# Tuning a minibinder against adenosine deaminase

The target is an adenosine deaminase from Alphaproteobacteria, an enzyme of purine metabolism. The site considered here combines several helices and loops with the stretch near the target's C-terminus.

Target sequence: MTTRNSESRIGGVPPVYFDLHCHLRGTMKPDQAAALAEKHGVPLPLRLEHEHYLFSNFEDFLSVYDQVGHVVRSAEDLKDIAFAYLESVARNGTIYVELMLSPGHSIANGIPFESQISAISDAIEEAEEKFGIFSSIIVTCVRHRGPDEAVTVAEMAVSNGSSHIRGFGLTGNERKFDAKDFKGAFLIAEYSGLGLTAHTGEWLDAESVLRTVNALNLSRVGHGISVAHNSAVMSELADRLIGFEVCMSSNVLLGSAQSYETHPVRKLIDAGCRVAFSTDDPAYFRTSPAREIEMAKKHVRLSVSEQWLIINDSIDLAFCDETKKSKLRLYCDRFSKDLWATAP

Starting minibinder, 89 residues: MDELYKSVARAKNAEELAAAVRDFARAKGMTLEEVRRELFRYYKSIQPGADEDAFNARWDALIDEAPSLSEADAKDIKTNLLFILRRRR

Folding the sequences together gives this model.
Amino acid sequence: MTTRNSESRIGGVPPVYFDLHCHLRGTMKPDQAAALAEKHGVPLPLRLEHEHYLFSNFEDFLSVYDQVGHVVRSAEDLKDIAFAYLESVARNGTIYVELMLSPGHSIANGIPFESQISAISDAIEEAEEKFGIFSSIIVTCVRHRGPDEAVTVAEMAVSNGSSHIRGFGLTGNERKFDAKDFKGAFLIAEYSGLGLTAHTGEWLDAESVLRTVNALNLSRVGHGISVAHNSAVMSELADRLIGFEVCMSSNVLLGSAQSYETHPVRKLIDAGCRVAFSTDDPAYFRTSPAREIEMAKKHVRLSVSEQWLIINDSIDLAFCDETKKSKLRLYCDRFSKDLWATAP
Amino acid sequence: MDELYKSVARAKNAEELAAAVRDFARAKGMTLEEVRRELFRYYKSIQPGADEDAFNARWDALIDEAPSLSEADAKDIKTNLLFILRRRR
């Protein structure tokens, strides 16, 4: 959070943004990846178009994503990647980021879990000091690697002791295993007090989202957009205050949504679901927290009241501690809040 | 207030919003004025600059004139009620 925020009251909506669904390795731009490949002598036969990652569909995206991830060979690389993202988005009004880390990839490259957390924590602390941005780590298990590895990942997360680890999540191939197979891992994380989220409803139906929320005792879902096809599921999840980490650019570019204009998020908002707009893999989708809101304002036509509600919900949904939430709320409260007088 | 939140979230228009408030008041043995005062008190505690006359005007329009509210006004009132009720929870 910036220290320059004692300015006079600013009318309208605060120019502040959040990123609650952001894969750390998804922040690495092509020139960063190329520099790391050269630094470590790792082959990166990457195809680019106009200095952007080239991929044609979801499977191709995953292949590129995995290939690019192989250039990360040291804890220092993780620190540099995290710090670069936090610096970049802080300059454009982002005040809070949750970085998802799947540790298995870097463990396979010789970077112990403790080193990964220490490096990312250093980046978070430095970015907070320099730019006032707050951040947390969500440790994620990879669904298609199976539930036994997920338990191992959960055990590593809870044993670490870093105050920056605030959440546990499930990423990877939504079509593999039943969600209930991951209950053991999620119970470990839950008993330690970590916030719980899982990718669900990106590709599979609304009923699968409800099953996953119930099986894993989630407070948030990654994507979750398929619930728009089932009003009863939407209503139940809204009643339970489940947060939806909505990644519009990801959905459109990978094909889980047809367009920004018809994106299911309008139905979620109208049904009273809690939504936090997020970037997913911002370097690949050429987006940022600010851009996701810009696209939502333009194409979903968010009202001023809806923008304030989303800001409030993003803070409430955050996995950071209550002290940080209070600071985020105080910063936002500096702006005009005459919601009842504001016309749509 | 959980019961009010759920019915507000499910409401599709101004008439359903007004009904949600009326049904909640009836179920709790409260007058509409008592519900209004409780909601405004909480709103004021999180928004110290809140204008009670403006709040009351929008409240009265919802309660007394729901059929004549535009779709945009109804959505705005719903969104603001959700803001209040979510902060309360």

Every structure here is computed, and each effect rests on a prediction about the interface, with nothing measured. Each round mutates the parent sequence, meaning the best design so far.

## Round 1: R58D

R58, in binder helix 4, rests against the target's W340. Does the R58D variant hold on to the target more tightly?

Result: Seemingly not; its predicted grip loosens greatly. The model finds no reliable placement for the binder. Aspartate is probably too short to cover the tryptophan ring as arginine does, and it also reverses the charge.

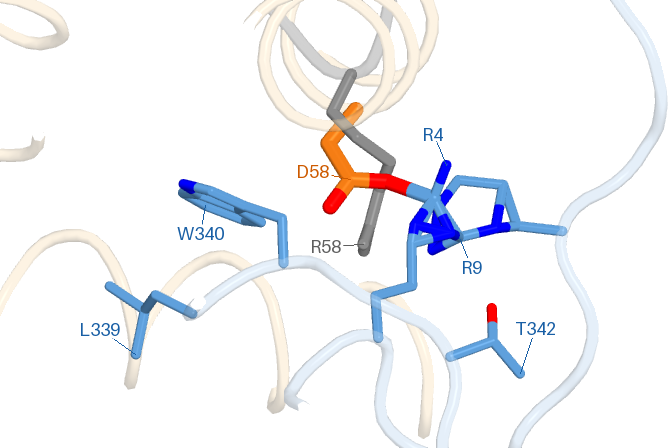
R58D near target residues L339, W340 and T342, with the old side chain gray, the new one orange and the target's residues blue. Each close-up shows one of several predicted models, with close polar atoms joined by dashes; the text follows the consensus of the predictions, so the two can differ.

## Round 2: K75R

K75, in binder helix 5, forms a salt bridge with target D270 while lying near the positive target residue R266. Suppose someone swaps in K75R. Would that be an upgrade for binding?

Result: No, the prediction is more of a wash, and the parent sequence stays. Arginine keeps both the salt bridge and the nearby like charge, which likely leaves the balance unchanged.

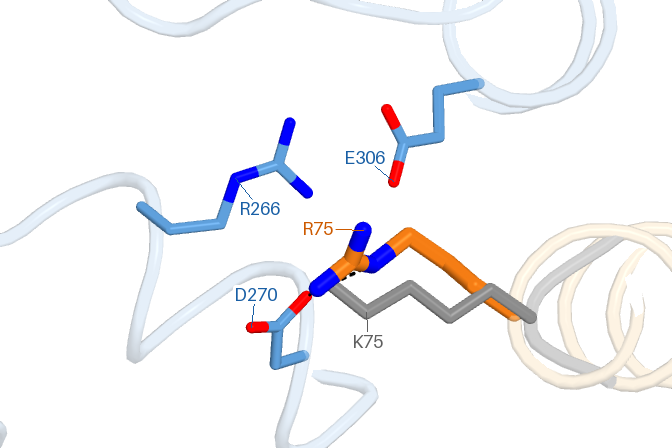
K75R with target residues R266, D270 and E306.

## Round 3: Y43W+K78E+N80D

Binder Y43 (helix 3) and N80 (helix 5) both hydrogen-bond to the target's L339 backbone and touch its W340. N80 also bonds to target S305, while binder K78 (helix 5) bonds to the backbone of target D270. Compared with the parent sequence, does Y43W+K78E+N80D improve binding?

Result: No, predicted binding declines sharply, and the binder's position becomes uncertain. Each mutation removes or moves a hydrogen-bond donor, a plausible cause, though their effects cannot be separated.

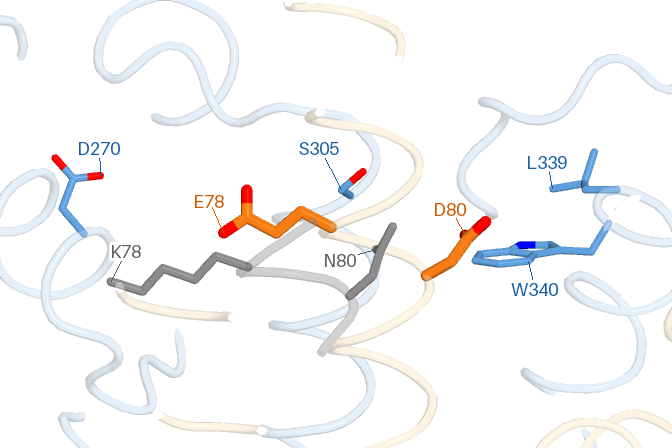
N80D and K78E with target residues D270, S305, L339 and W340.

## Round 4: L81A

L81, in binder helix 5, lies against target W340. Weaker or stronger: the binder with L81A?

Result: Weaker, by prediction. No dependable bound arrangement emerges. Trimming leucine to a methyl group probably opens a gap in the hydrophobic lining around the tryptophan.

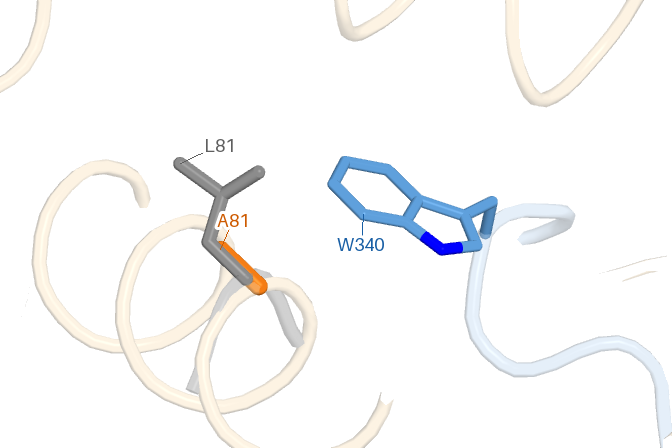
L81A with target residue W340.

## Round 5: R10T+A72Y+F83E

Binder R10, in helix 1, makes a salt bridge to target D239. In binder helix 5, A72 has no lasting contact, while F83 nestles against target L309, N312 and L339. Does the R10T+A72Y+F83E variant hold on more tightly?

Result: Seemingly not; its modelled grip is far looser, with no trustworthy docking. Placing a charge against leucines could be costly, as could losing the salt bridge, but no single mutation can be blamed.

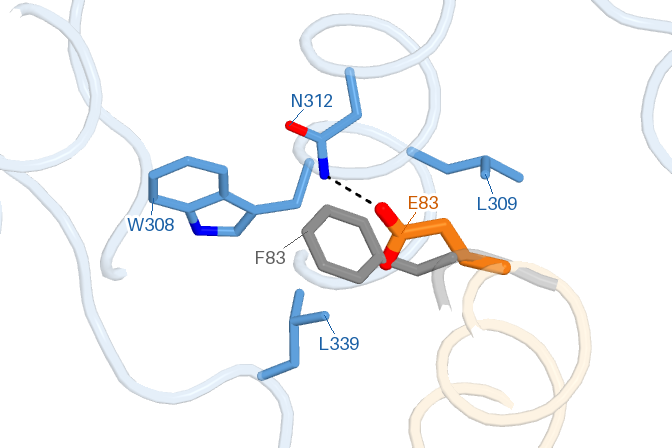
F83E with target residues W308, L309, N312 and L339.

## Round 6: I77L

I77, in binder helix 5, also touches target W340. Would swapping in I77L be an upgrade for binding?

Result: No, it is computed to be about even and is not kept. Leucine still meets W340, suggesting that either hydrophobic shape serves. Elsewhere, binder F55 gains a backbone hydrogen bond to W340 and binder R58 reaches target A341 and T342, while binder F83 loses touch with target L339.

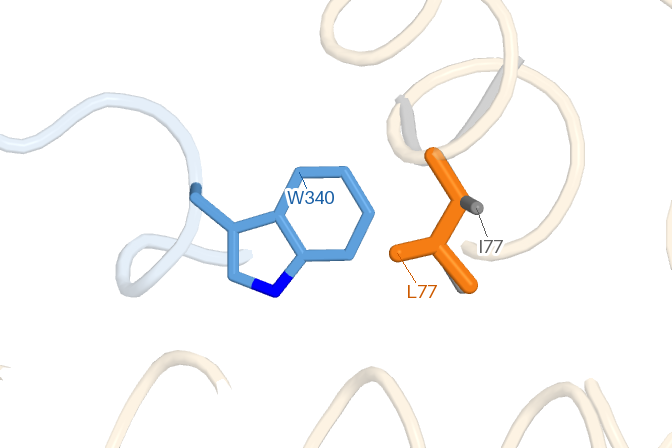
I77L with target residue W340.

## Round 7: Q47Y

Q47 sits in the binder loop after helix 3 and leans on target K337. Does the Q47Y version bind better than the parent sequence?

Result: Yes, predicted binding improves, and Q47Y is carried forward. Tyrosine keeps the K337 contact and extends to target S336 and L339, so its broad ring probably helps by covering more of this target loop. Binder F55 gains a backbone hydrogen bond to target W340, although binder I77, F83 and R87 each give up some contact.

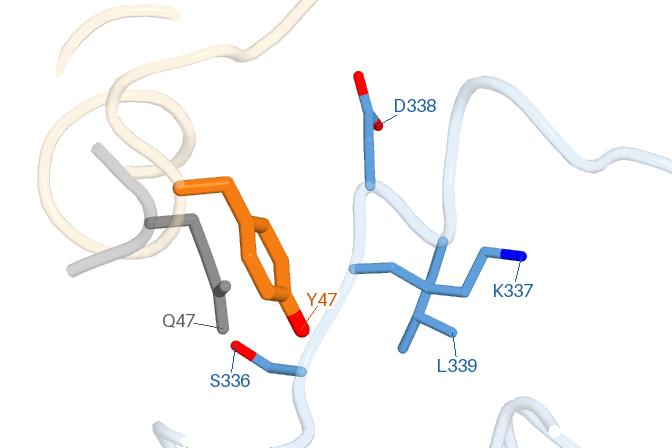
Q47Y with target residues S336, K337, D338 and L339.

## Round 8: A9D+N80A+R89E

Binder A9, in helix 1, grazes target D270, A271 and G272. Binder N80 bonds to target S305 and touches L339 and W340, and the binder's terminal R89 rests on target L241. Weaker or stronger: the binder with A9D+N80A+R89E?

Result: Much weaker in the prediction, which cannot settle on a complex. Alanine cannot make the N80 side-chain hydrogen bond, and the new aspartate may be repelled by target D270. The share of each mutation is unknown.

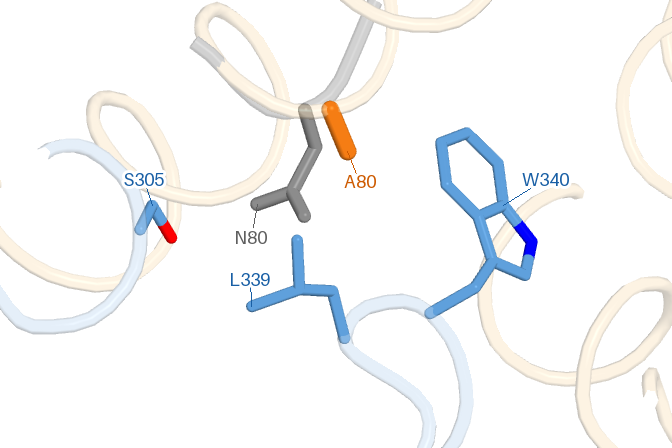
N80A with target residues S305, L339 and W340.

## Round 9: N80I

Here binder N80, which spans target S305, L339 and W340, changes alone. Does the N80I variant grip the target more tightly?

Result: Seemingly not; its predicted hold loosens. Isoleucine still lies against L339 and W340 but cannot hydrogen-bond to S305, and binder D76 loses contact with target P344. The position appears to need asparagine's polar amide as well as its bulk.

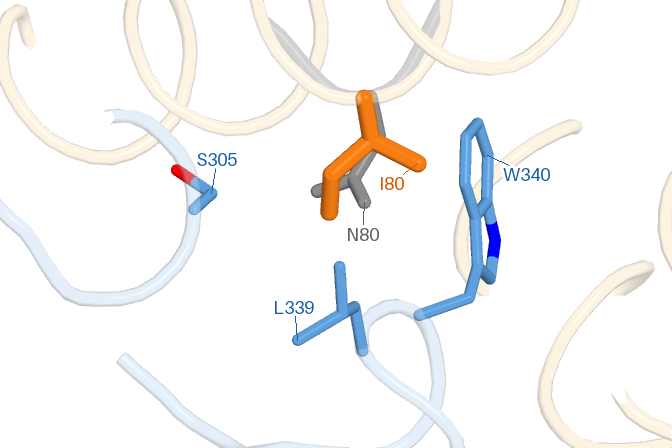
N80I with target residues S305, L339 and W340.

## Round 10: Y5R+K75R+R87G

Binder Y5, in helix 1, touches target L241, and binder K75 pairs with target D270. R87, in the binder's tail, forms a salt bridge with target D333 but lies near the like charge of target R329. Suppose Y5R+K75R+R87G goes in. Would that be an upgrade?

Result: Yes, a large predicted upgrade, and all three mutations join the parent sequence. R5 keeps the L241 contact and hydrogen-bonds to the backbone of target A238 and D239. R75 behaves as the lysine did. G87 only brushes target D316, and the neighboring binder R88 takes over the D333 salt bridge.

Since K75R alone changes little in round 2, the gain probably comes from the new backbone bonds, the rearranged tail, or both.

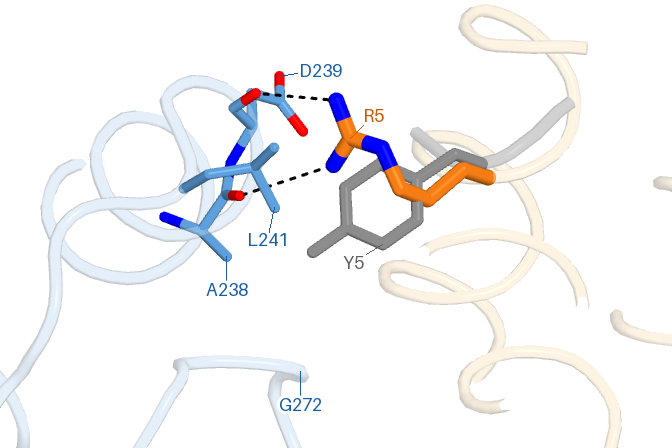
Y5R with target residues A238, D239, L241 and G272.

## Round 11: T79A

T79, in binder helix 5, sits against target S305, E306 and L309. Next to the parent sequence, does T79A show improved binding?

Result: No, predicted binding is on a par, so threonine stays. Alanine retains S305 and E306 but no longer reaches L309. Binder L82 now meets that leucine, perhaps making up the loss.

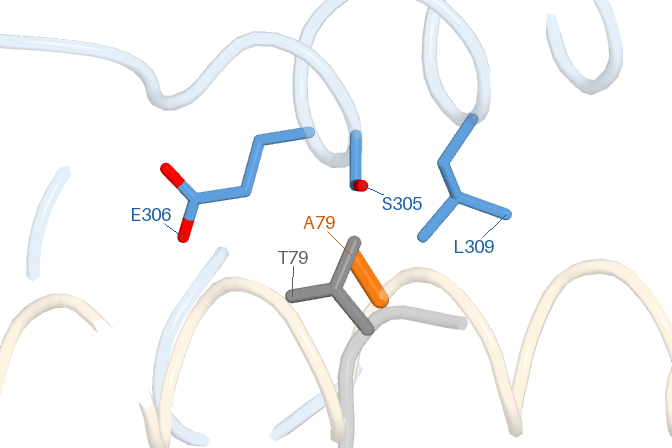
T79A with target residues S305, E306 and L309.

## Round 12: K78L

From helix 5, binder K78 donates a hydrogen bond to the backbone of target D270. Weaker or stronger: the binder with K78L?

Result: Far weaker, as modelled, with no convincing bound position. Leucine has neither a side-chain donor nor a positive charge to offer this acidic spot. That likely explanation also fits round 3, where K78E is among the mutations.

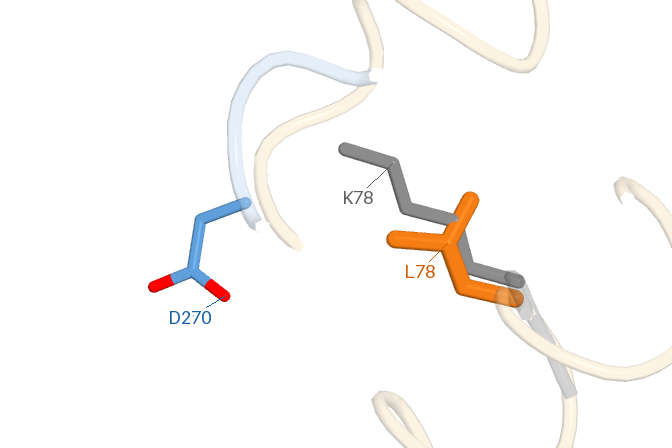
K78L, overlaid on the parent sequence's pose, with target residue D270.

## Round 13: L82Y

L82, in binder helix 5, makes only glancing contact with target G272 and L309. Does the L82Y variant hold on more tightly?

Result: Seemingly not; its computed grip slackens greatly. Tyrosine presses against both residues and hydrogen-bonds to the G272 backbone. However, binder R5 loses its bond to target A238, and binder F55 and R58 lose theirs to target W340. The larger ring may nudge the binder out of register, so that a local gain costs more elsewhere.

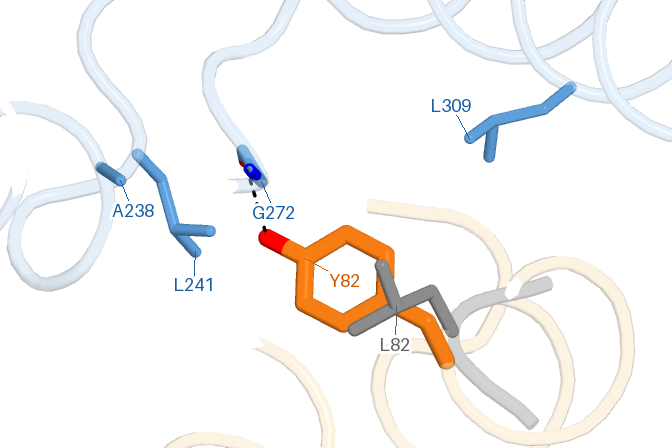
L82Y with target residues A238, L241, G272 and L309.

## Round 14: A9S

Binder A9, in helix 1, lies just within reach of target D270, A271 and G272. Would putting in A9S be an upgrade for binding?

Result: No, the model makes it a wash, and alanine remains. Serine skims the same residues, and binder R58 loses a bond to the backbone of target T342. The added hydroxyl apparently finds no useful partner.

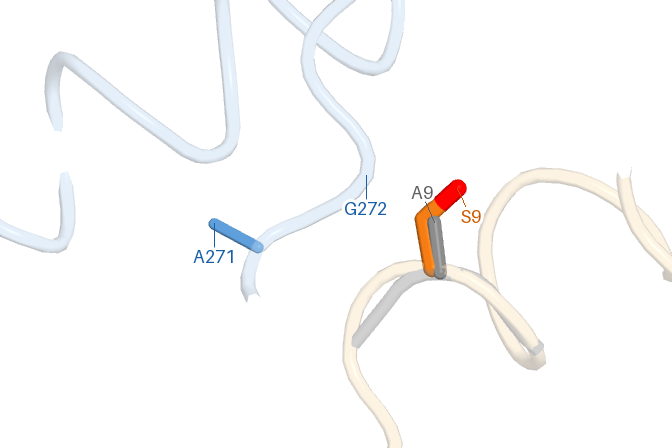
A9S with target residues A271 and G272.

## Round 15: R5L+K6Q+L82S

In binder helix 1, R5 bonds to the backbone of target A238 and D239 and touches L241, while K6 rests on D239. Binder L82 lightly meets target G272 and L309. Does R5L+K6Q+L82S improve binding over the parent sequence?

Result: No, predicted binding falls steeply, and the binder cannot be placed with confidence. Losing arginine's hydrogen bonds and the positive charges beside D239 is a plausible cause, though L82S may contribute.

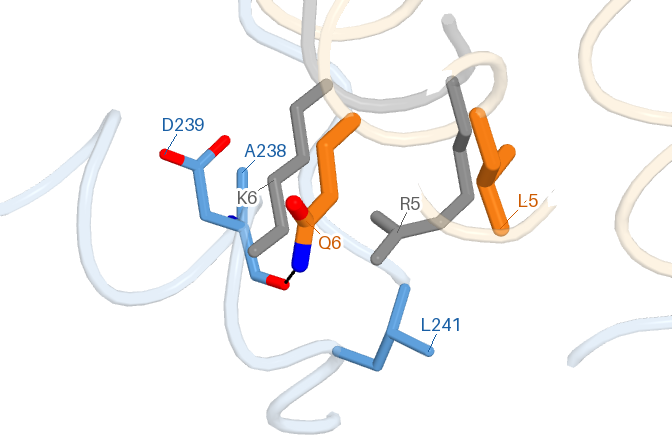
R5L and K6Q with target residues A238, D239 and L241.

## Round 16: D73E

D73, in binder helix 5, scarcely reaches P344, the last residue of the target chain. Weaker or stronger: the binder with D73E?

Result: Stronger, by prediction, and D73E is kept. Glutamate settles against P344, presumably thanks to its extra length. Binder Y47 and R58 gain hydrogen bonds to the backbone of target D338 and L339, respectively, while binder Y43 and F55 lose bonds to target W340. These mixed shifts do not fully explain the gain.

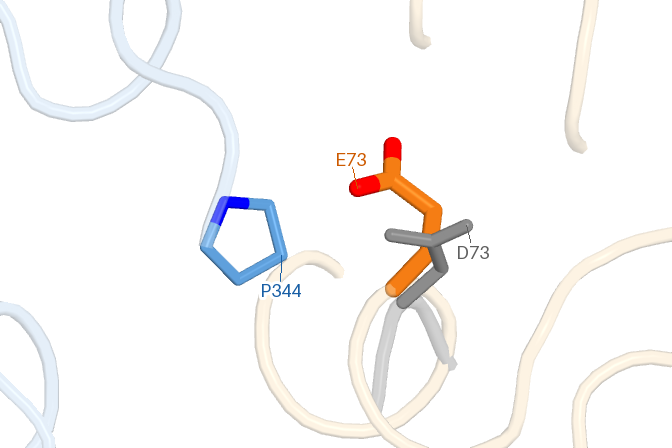
D73E with target residue P344.

## The resulting design

The best design carries Y5R+Q47Y+D73E+K75R+R87G. It is predicted to bind far better than the start, and its interface is modelled with confidence.

Final sequence: MDELRKSVARAKNAEELAAAVRDFARAKGMTLEEVRRELFRYYKSIYPGADEDAFNARWDALIDEAPSLSEAEARDIKTNLLFILRGRR

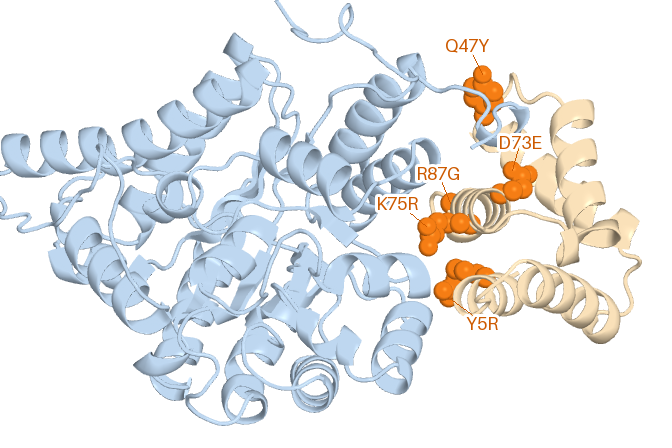
The whole final complex, with the target pale blue, the binder pale orange and the side chains that differ from the start as orange spheres.

## What this target wants from a binder

The predictions favor enclosing target W340 with large side chains, here binder Y43, F55, R58, I77, L81 and I84. Shrinking L81 to alanine or turning R58 into aspartate is disfavored. Nearby, they favor tyrosine at binder position 47 along the target's S336 to D338 loop. Binder F83 covers the hydrophobic patch around target L309 and L339, though it is never mutated alone.

Around that core, the predictions favor hydrogen-bond donors: asparagine at binder position 80 for target S305, and lysine at 78 for the backbone of target D270. Hydrophobic replacements fare worse at both. The best design also sets positive side chains against the target's acidic D239, D270, D313 and D333, with glutamate at binder position 73 reaching target P344. Arginine at binder position 5 and glycine at 87 are supported only as part of a combination.

Modest changes at binder positions 9, 75, 77 and 79 make little predicted difference. The models argue against a bulky ring at binder position 82, against stripping away interface donors and, more tentatively, against placing acidic side chains beside the target's own acids or on its hydrophobic patch.